The target is a DUF7673 domain-containing protein from Gammaproteobacteria.

Target sequence: MTTQTPINDFIHQLTHHESLRVRRIQQGVPALQRLIAVAQGETHQAAHCRRFLLSLYNSFEWPFDMRRLRALDPDLQQAALAVIELDWAGHEIHTHLHGGDEIFQDFWERETPPLPETD

Starting antibody Fv, with heavy (HC) and light (LC) chains each numbered sequentially: VH: QVQLVQSGGGVVQPRRSLRLSCAASGFTFEDHSMHWVRQAPGKGLEWVAVIYVLTNEQYYADSVKGRFTVSRDNSKNTLYLQMNSLRAEDTSVYYCARLKALPRPDGPLGLAFDTWGQGTLVTVSS VL: QPVLTQPPSASGSPGQRVTISCSGSSSNKLSPPVNWYQQLPGTAPKLLIYSINNRASGVPDRFSGSKSGTSASLAISGLQSEDEAVYYCAAQDRSRGYQRVFGGGTKLTVL

Structure prediction before any mutation:
Amino acid sequence: MTTQTPINDFIHQLTHHESLRVRRIQQGVPALQRLIAVAQGETHQAAHCRRFLLSLYNSFEWPFDMRRLRALDPDLQQAALAVIELDWAGHEIHTHLHGGDEIFQDFWERETPPLPETD
Amino acid sequence: QVQLVQSGGGVVQPRRSLRLSCAASGFTFEDHSMHWVRQAPGKGLEWVAVIYVLTNEQYYADSVKGRFTVSRDNSKNTLYLQMNSLRAEDTSVYYCARLKALPRPDGPLGLAFDTWGQGTLVTVSS
Amino acid sequence: QPVLTQPPSASGSPGQRVTISCSGSSSNKLSPPVNWYQQLPGTAPKLLIYSINNRASGVPDRFSGSKSGTSASLAISGLQSEDEAVYYCAAQDRSRGYQRVFGGGTKLTVL
Repeated sequence: MTTQTPINDFIHQLTHHESLRVRRIQQGVPALQRLIAVAQGETHQAAHCRRFLLSLYNSFEWPFDMRRLRALDPDLQQAALAVIELDWAGHEIHTHLHGGDEIFQDFWERETPPLPETD
Repeated sequence: QVQLVQSGGGVVQPRRSLRLSCAASGFTFEDHSMHWVRQAPGKGLEWVAVIYVLTNEQYYADSVKGRFTVSRDNSKNTLYLQMNSLRAEDTSVYYCARLKALPRPDGPLGLAFDTWGQGTLVTVSS
Repeated sequence: QPVLTQPPSASGSPGQRVTISCSGSSSNKLSPPVNWYQQLPGTAPKLLIYSINNRASGVPDRFSGSKSGTSASLAISGLQSEDEAVYYCAAQDRSRGYQRVFGGGTKLTVL
């Protein structure tokens, strides 16, 4: 079928990786929108979704306990997996979206503890 | 120039309906959550509703929940407030406002209502 | 029901400094960030201060914001007659994060 040269093998791997990246984006962006819609609300799952999304946005400030995903409904668990794969596509998670800066800043502010902080 | 220009107010009888409009210009309308805030005559500001960027999820103050509907048409850069089953206590100047993520010197962005419409008076009177 | 408490009025003479406080209740603690809005008579509100102490574009540096403990404050130095307005603090509702809460407003009179 194909030649077995090292260059041809490399080209096939590049094509496979690009196809995978495209599928992850196509499936991941709707999943991300679904998690965001839950995160904007006030269900008990909303906070888990906000913390999960914040961890992809800034893992240093927002470390995430993966066990929090156990508290999500099954369809939201599947959305979270799709969003993890989306994050591997090489772009900052918030840049896949209209208004991503506002959305993630809203989650940041909601999850920030109330006063009293020192000066 | 960033602007929000409102229309649609007036005098209506109780239990009737009214639709307010808020036309946006000078910015990418679809990138922002949009809010309604009202002010009864001689009183303070009261938050009414939000329609979120991207998801179009809608949330309401308890005082209007079930009676008011916020919506947007991104192709017309226009925000709407459908007010049904109006009551005398709904009499107010209604403001639309843009939520914006604003820069901070040392941290993440800050969210604030950086742009307000001029206000539209709704009077509910028999 | 979320409540942000502001004094209902404040006054000062031209050139003086005035501060306006904003505090939450024990059941609805003040949630950062705190924003301040100015409403001149007959006009829409205007953003003055966001995230406690950041001035909005075009706001003179005689307006400043701060926090102490569970309270936020707006300070106006070098008071001018054009500062006569109602000042509102605003914050996110701690229990319903989509909701914004406004203080009752402080009417500032320049004497």

All structures and binding outcomes here are computed predictions, not measurements.

## Step 1: LC G97R

LC G97, in CDR-L3, only grazes target R110. For the G97R variant, the predicted affinity declines sharply relative to the starting design, which remains the reference.

The variant has no reliable binding pose, so its contacts are unknown. Glycine takes little room and allows unusual backbone angles. Arginine may crowd the site or strain the loop, and it could bring a positive charge close to target R110.

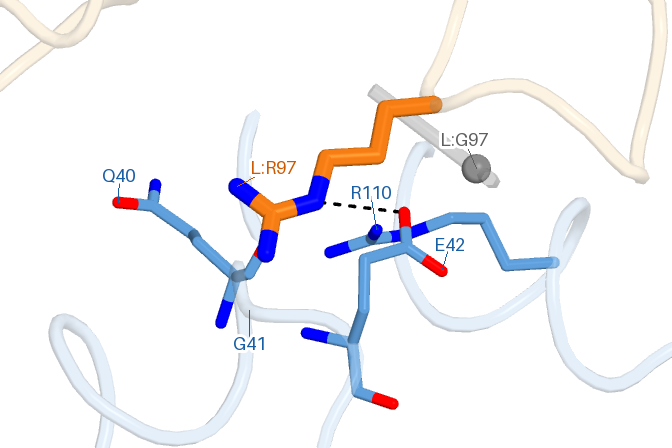
LC G97R near target Q40, G41, E42 and R110, with the old side chain in gray, the new one in orange and target residues in blue. In every panel, a dashed line is a polar contact in that particular model; only those that persist from model to model count as bonds in the text.

## Step 2: HC A101E

HC A101, in CDR-H3, makes faint contact with target E102. Modeling suggests that, upon A101E, the binder loses much of its affinity, so the swap is dropped.

No dependable pose emerges. Charge repulsion is a likely cause, since the swap adds a carboxylate beside target E102, in a stretch that also holds the acidic D101.

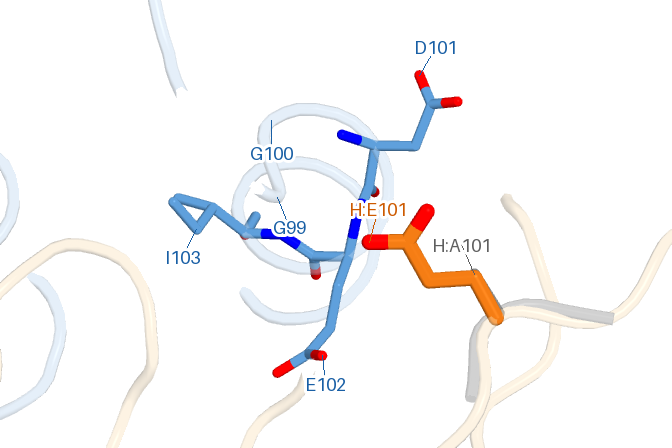
HC A101E, overlaid on the reference pose, with target G99, G100, D101, E102 and I103.

## Step 3: HC Y52H

HC Y52, in CDR-H2, rests against target Q40 and hydrogen-bonds to target R110. The prediction is that Y52H greatly weakens binding, and the reference stands.

The model cannot place this variant with confidence. Histidine is also aromatic and polar, but it is shorter than tyrosine and probably cannot cover Q40 while reaching R110.

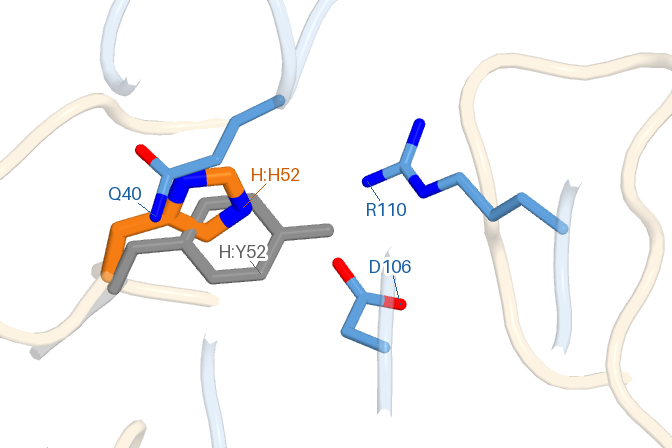
HC Y52H, overlaid on the reference pose, with target Q40, D106 and R110.

## Step 4: HC S33A

HC S33, in CDR-H1, hydrogen-bonds to target E102 through both its backbone and its side chain. The predicted outcome of S33A is a large loss of affinity, and serine stays.

The complex no longer has a well-defined pose. Alanine keeps the backbone amide but lacks the hydroxyl, which suggests that this small donor matters for holding the E102 carboxylate.

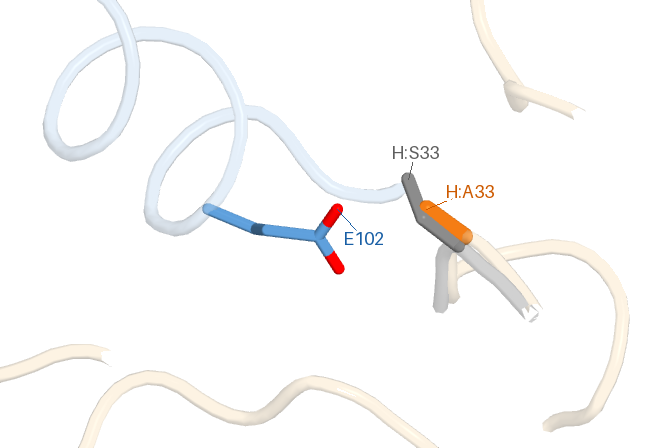
HC S33A, overlaid on the reference pose, with target E102.

## Step 5: HC P108R

HC P108, in CDR-H3, lies against target W108. With P108R, the binder is expected to bind more tightly, and this variant becomes the reference.

The arginine also lies against the tryptophan. Elsewhere, HC H32 gains a hydrogen bond to target E102, while HC L99 loses its packing on that residue. Arginine can pair well with an aromatic ring, its charge may suit this acidic region, and removing proline could let the loop adjust. The contacts do not show which effect matters.

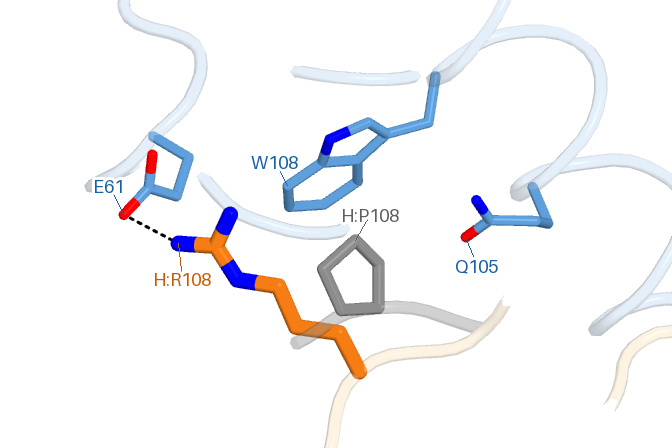
HC P108R with target E61, Q105 and W108.

## Step 6: LC G97K

In the new reference, LC G97 brushes target E42, D106 and R110. Calculations indicate that G97K strongly disfavors complex formation, so it is not kept.

The lysine finds no stable partner despite the nearby acids. HC L99 regains target E102, but HC H32 loses its hydrogen bond there, HC L54 leaves target Q33, and HC T55 leaves target I36. These scattered changes suggest that the binder shifts. As with arginine, a long cationic side chain seems a poor substitute for this glycine.

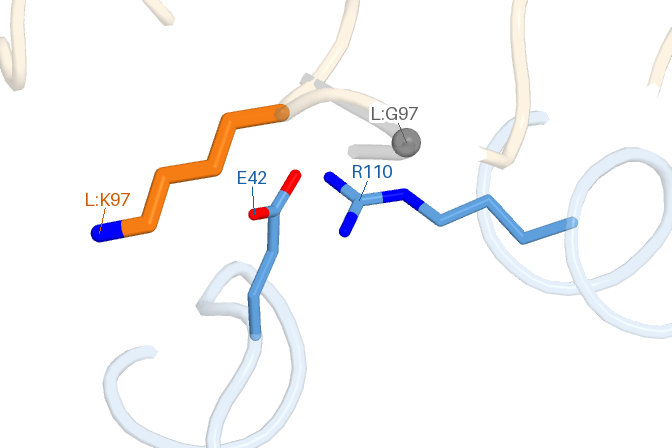
LC G97K with target E42 and R110.

## Step 7: LC Q92E

LC Q92, in CDR-L3, sits against target R110. For the Q92E variant, the computed affinity falls steeply, and the reference is unchanged.

No trustworthy pose is found. Glutamate might seem a natural partner for R110, but target D106 and E109 are also close. Since the swap barely changes size, repulsion from those acids is the likeliest explanation.

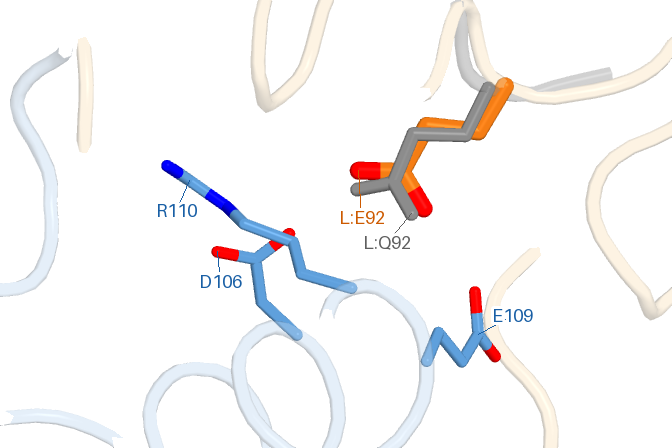
LC Q92E with target D106, E109 and R110.

## Step 8: HC L111E

HC L111, in CDR-H3, packs against target E102, Q105, D106 and E109, and its backbone hydrogen-bonds to E109. Modeling suggests that L111E costs the binder much of its affinity, so leucine is retained.

The binding pose becomes uncertain. Leucine can cover the nonpolar stems of these side chains without adding charge. Glutamate probably spoils that fit and places a negative charge among acidic neighbors.

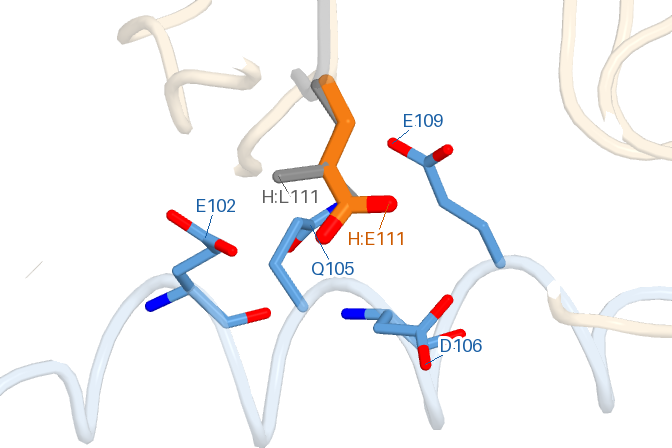
HC L111E, overlaid on the reference pose, with target E102, Q105, D106 and E109.

## Step 9: HC T55I

HC T55, in CDR-H2, contacts target I36 and A37 and hydrogen-bonds to target Q40. T55I is predicted to weaken binding substantially and is set aside.

Isoleucine keeps only the contact with A37. Both residues are beta-branched, but isoleucine is bulkier and has no hydroxyl. The lost bond to Q40 and the lost packing on I36 plausibly account for the result: a more hydrophobic residue need not pack better.

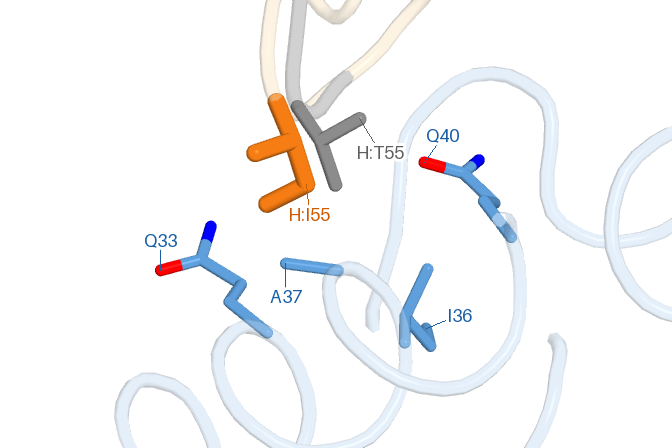
HC T55I with target Q33, I36, A37 and Q40.

## Step 10: HC L111Y

This swap puts tyrosine at HC 111, where leucine nestles among target E102, Q105, D106 and E109. The predicted outcome is a large loss of affinity, leaving the reference as it is.

Again the pose is unresolved. Tyrosine adds no charge, but its ring may be too large and rigid for the space. Together with L111E, this suggests that the site depends on leucine's shape as well as its neutrality.

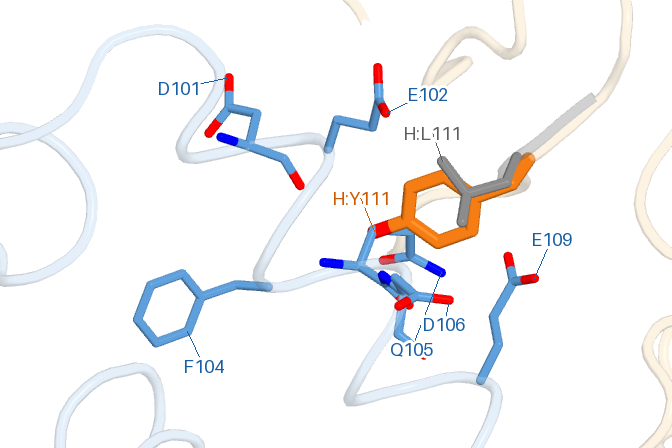
HC L111Y, overlaid on the reference pose, with target D101, E102, F104, Q105, D106 and E109.

## Step 11: LC Q92R

LC Q92, which leans on target R110, is now swapped for arginine. With Q92R, the binder is expected to bind more tightly. This variant, which also carries HC P108R, becomes the reference.

LC R92 forms salt bridges with target D106 and E109 and packs against E109 and R110. Elsewhere, HC Y59 hydrogen-bonds to the backbone of target G41, HC L99 returns to target E102, and HC H32 loses its bond to E102. The salt bridges appear to outweigh the nearby like charge of R110. This agrees with Q92E: the position seems to respond mainly to the acids around it.

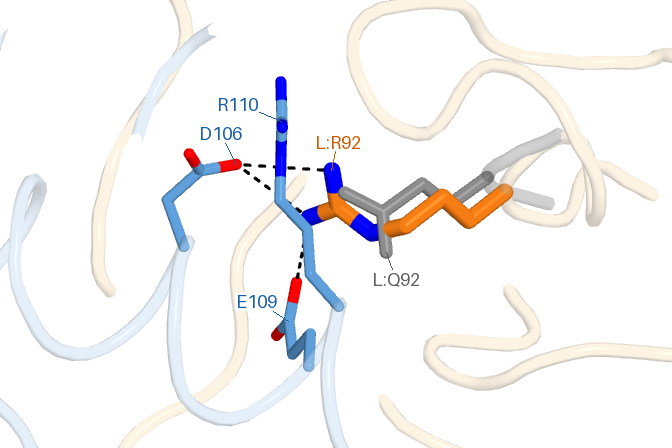
LC Q92R with target D106, E109 and R110.

## Step 12: LC I52V

LC I52, in CDR-L2, is in marginal contact with target L115. Calculations indicate that I52V is roughly neutral toward complex formation, and the swap is not carried forward.

The shorter valine has no persistent target contact, so the original touch probably contributes little. HC Y52 also loses its hydrogen bond to target R110 without an evident penalty. That bond alone may therefore not explain the effect of HC Y52H.

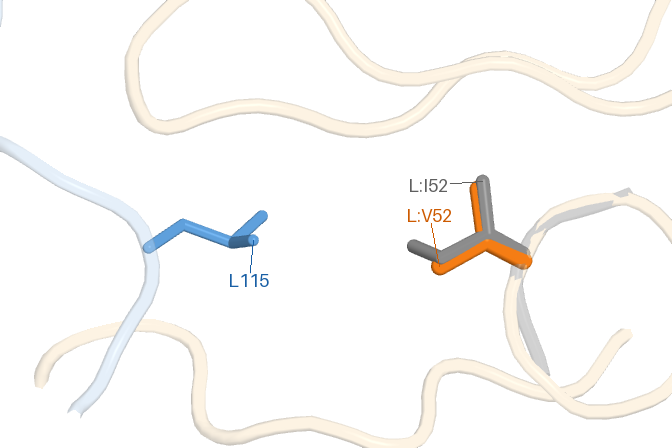
LC I52V with target L115.

## Step 13: LC R96Y

LC R96, in CDR-L3, just reaches target E42. For the R96Y variant, the predicted affinity holds about steady, and the reference keeps arginine.

Tyrosine touches E42 just as lightly. The arginine has no salt bridge to lose, which may be why its charge is dispensable.

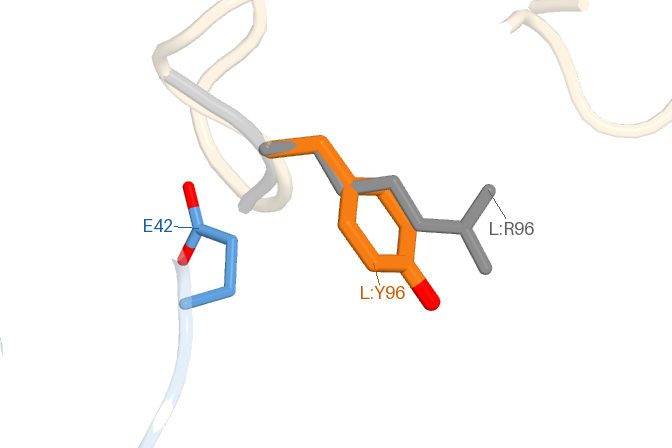
LC R96Y with target E42.

## Step 14: HC E30R

HC E30, in CDR-H1, hydrogen-bonds to target H98 in the starting design but only skims it in the reference. Modeling suggests that, upon E30R, the binder retains about the same affinity, so the swap is not adopted.

The arginine packs against H98, and HC L54 gains a contact there too. Neither the added contacts nor the reversed charge makes a clear difference, which suggests a tolerant position at the edge of the interface.

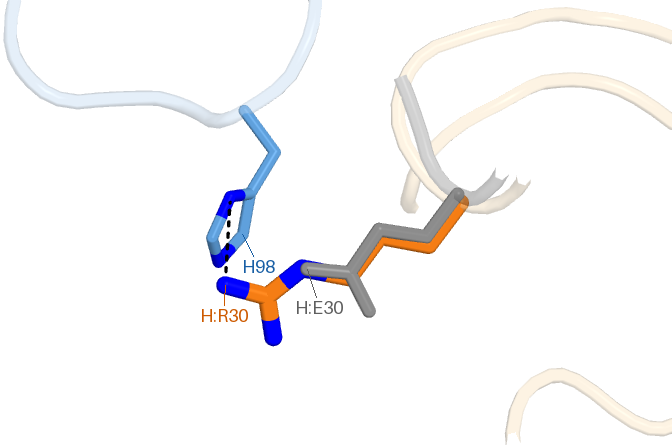
HC E30R with target H98.

## The resulting design

The best design is the reference from step 11, carrying HC P108R and LC Q92R. It has a confidently modeled interface and is predicted to bind far better than the starting design.

Final sequence: VH: QVQLVQSGGGVVQPRRSLRLSCAASGFTFEDHSMHWVRQAPGKGLEWVAVIYVLTNEQYYADSVKGRFTVSRDNSKNTLYLQMNSLRAEDTSVYYCARLKALPRPDGRLGLAFDTWGQGTLVTVSS VL: QPVLTQPPSASGSPGQRVTISCSGSSSNKLSPPVNWYQQLPGTAPKLLIYSINNRASGVPDRFSGSKSGTSASLAISGLQSEDEAVYYCAARDRSRGYQRVFGGGTKLTVL

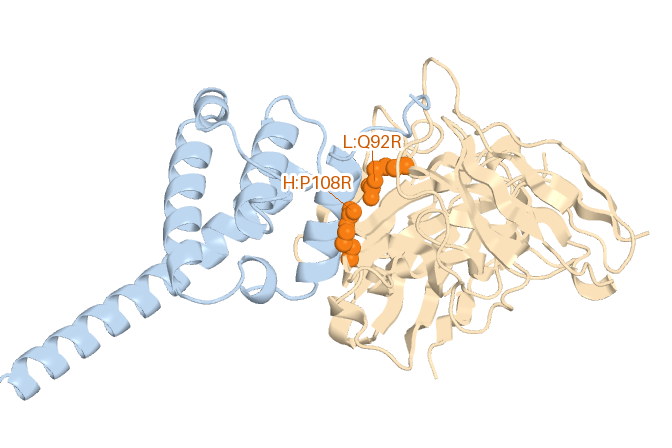
The whole final complex, with the target in pale blue, the binder in pale orange and the side chains that differ from the start as orange spheres.

## What this target wants

The predictions favor a binder matched to the target's acidic helical face from D101 to E109. They favor arginine at LC 92, bridging target D106 and E109, and at HC 108, against target W108. Leucine suits HC 111, packed along the helix, and serine suits HC 33, donating hydrogen bonds to target E102.

Around target I36, A37 and Q40, the predictions favor CDR-H2 residues that combine packing with hydrogen bonding: tyrosine at HC 52 and threonine at HC 55. Glycine is preferred at LC 97, whose backbone bonds to target E42 in the final model. That model also has HC V53 and L54 covering target I103, and the LC contacting the target's tail between T112 and E117, though the steps leave these contacts largely untested.

The predictions argue against glutamate at HC 101, HC 111 or LC 92, against tyrosine at HC 111, and against removing the hydroxyl at HC 33 or HC 55. Positive charge is not favored everywhere, as arginine and lysine at LC 97 both fare badly. HC 30, LC 52 and LC 96 tolerate the swaps tried, with no clear predicted gain.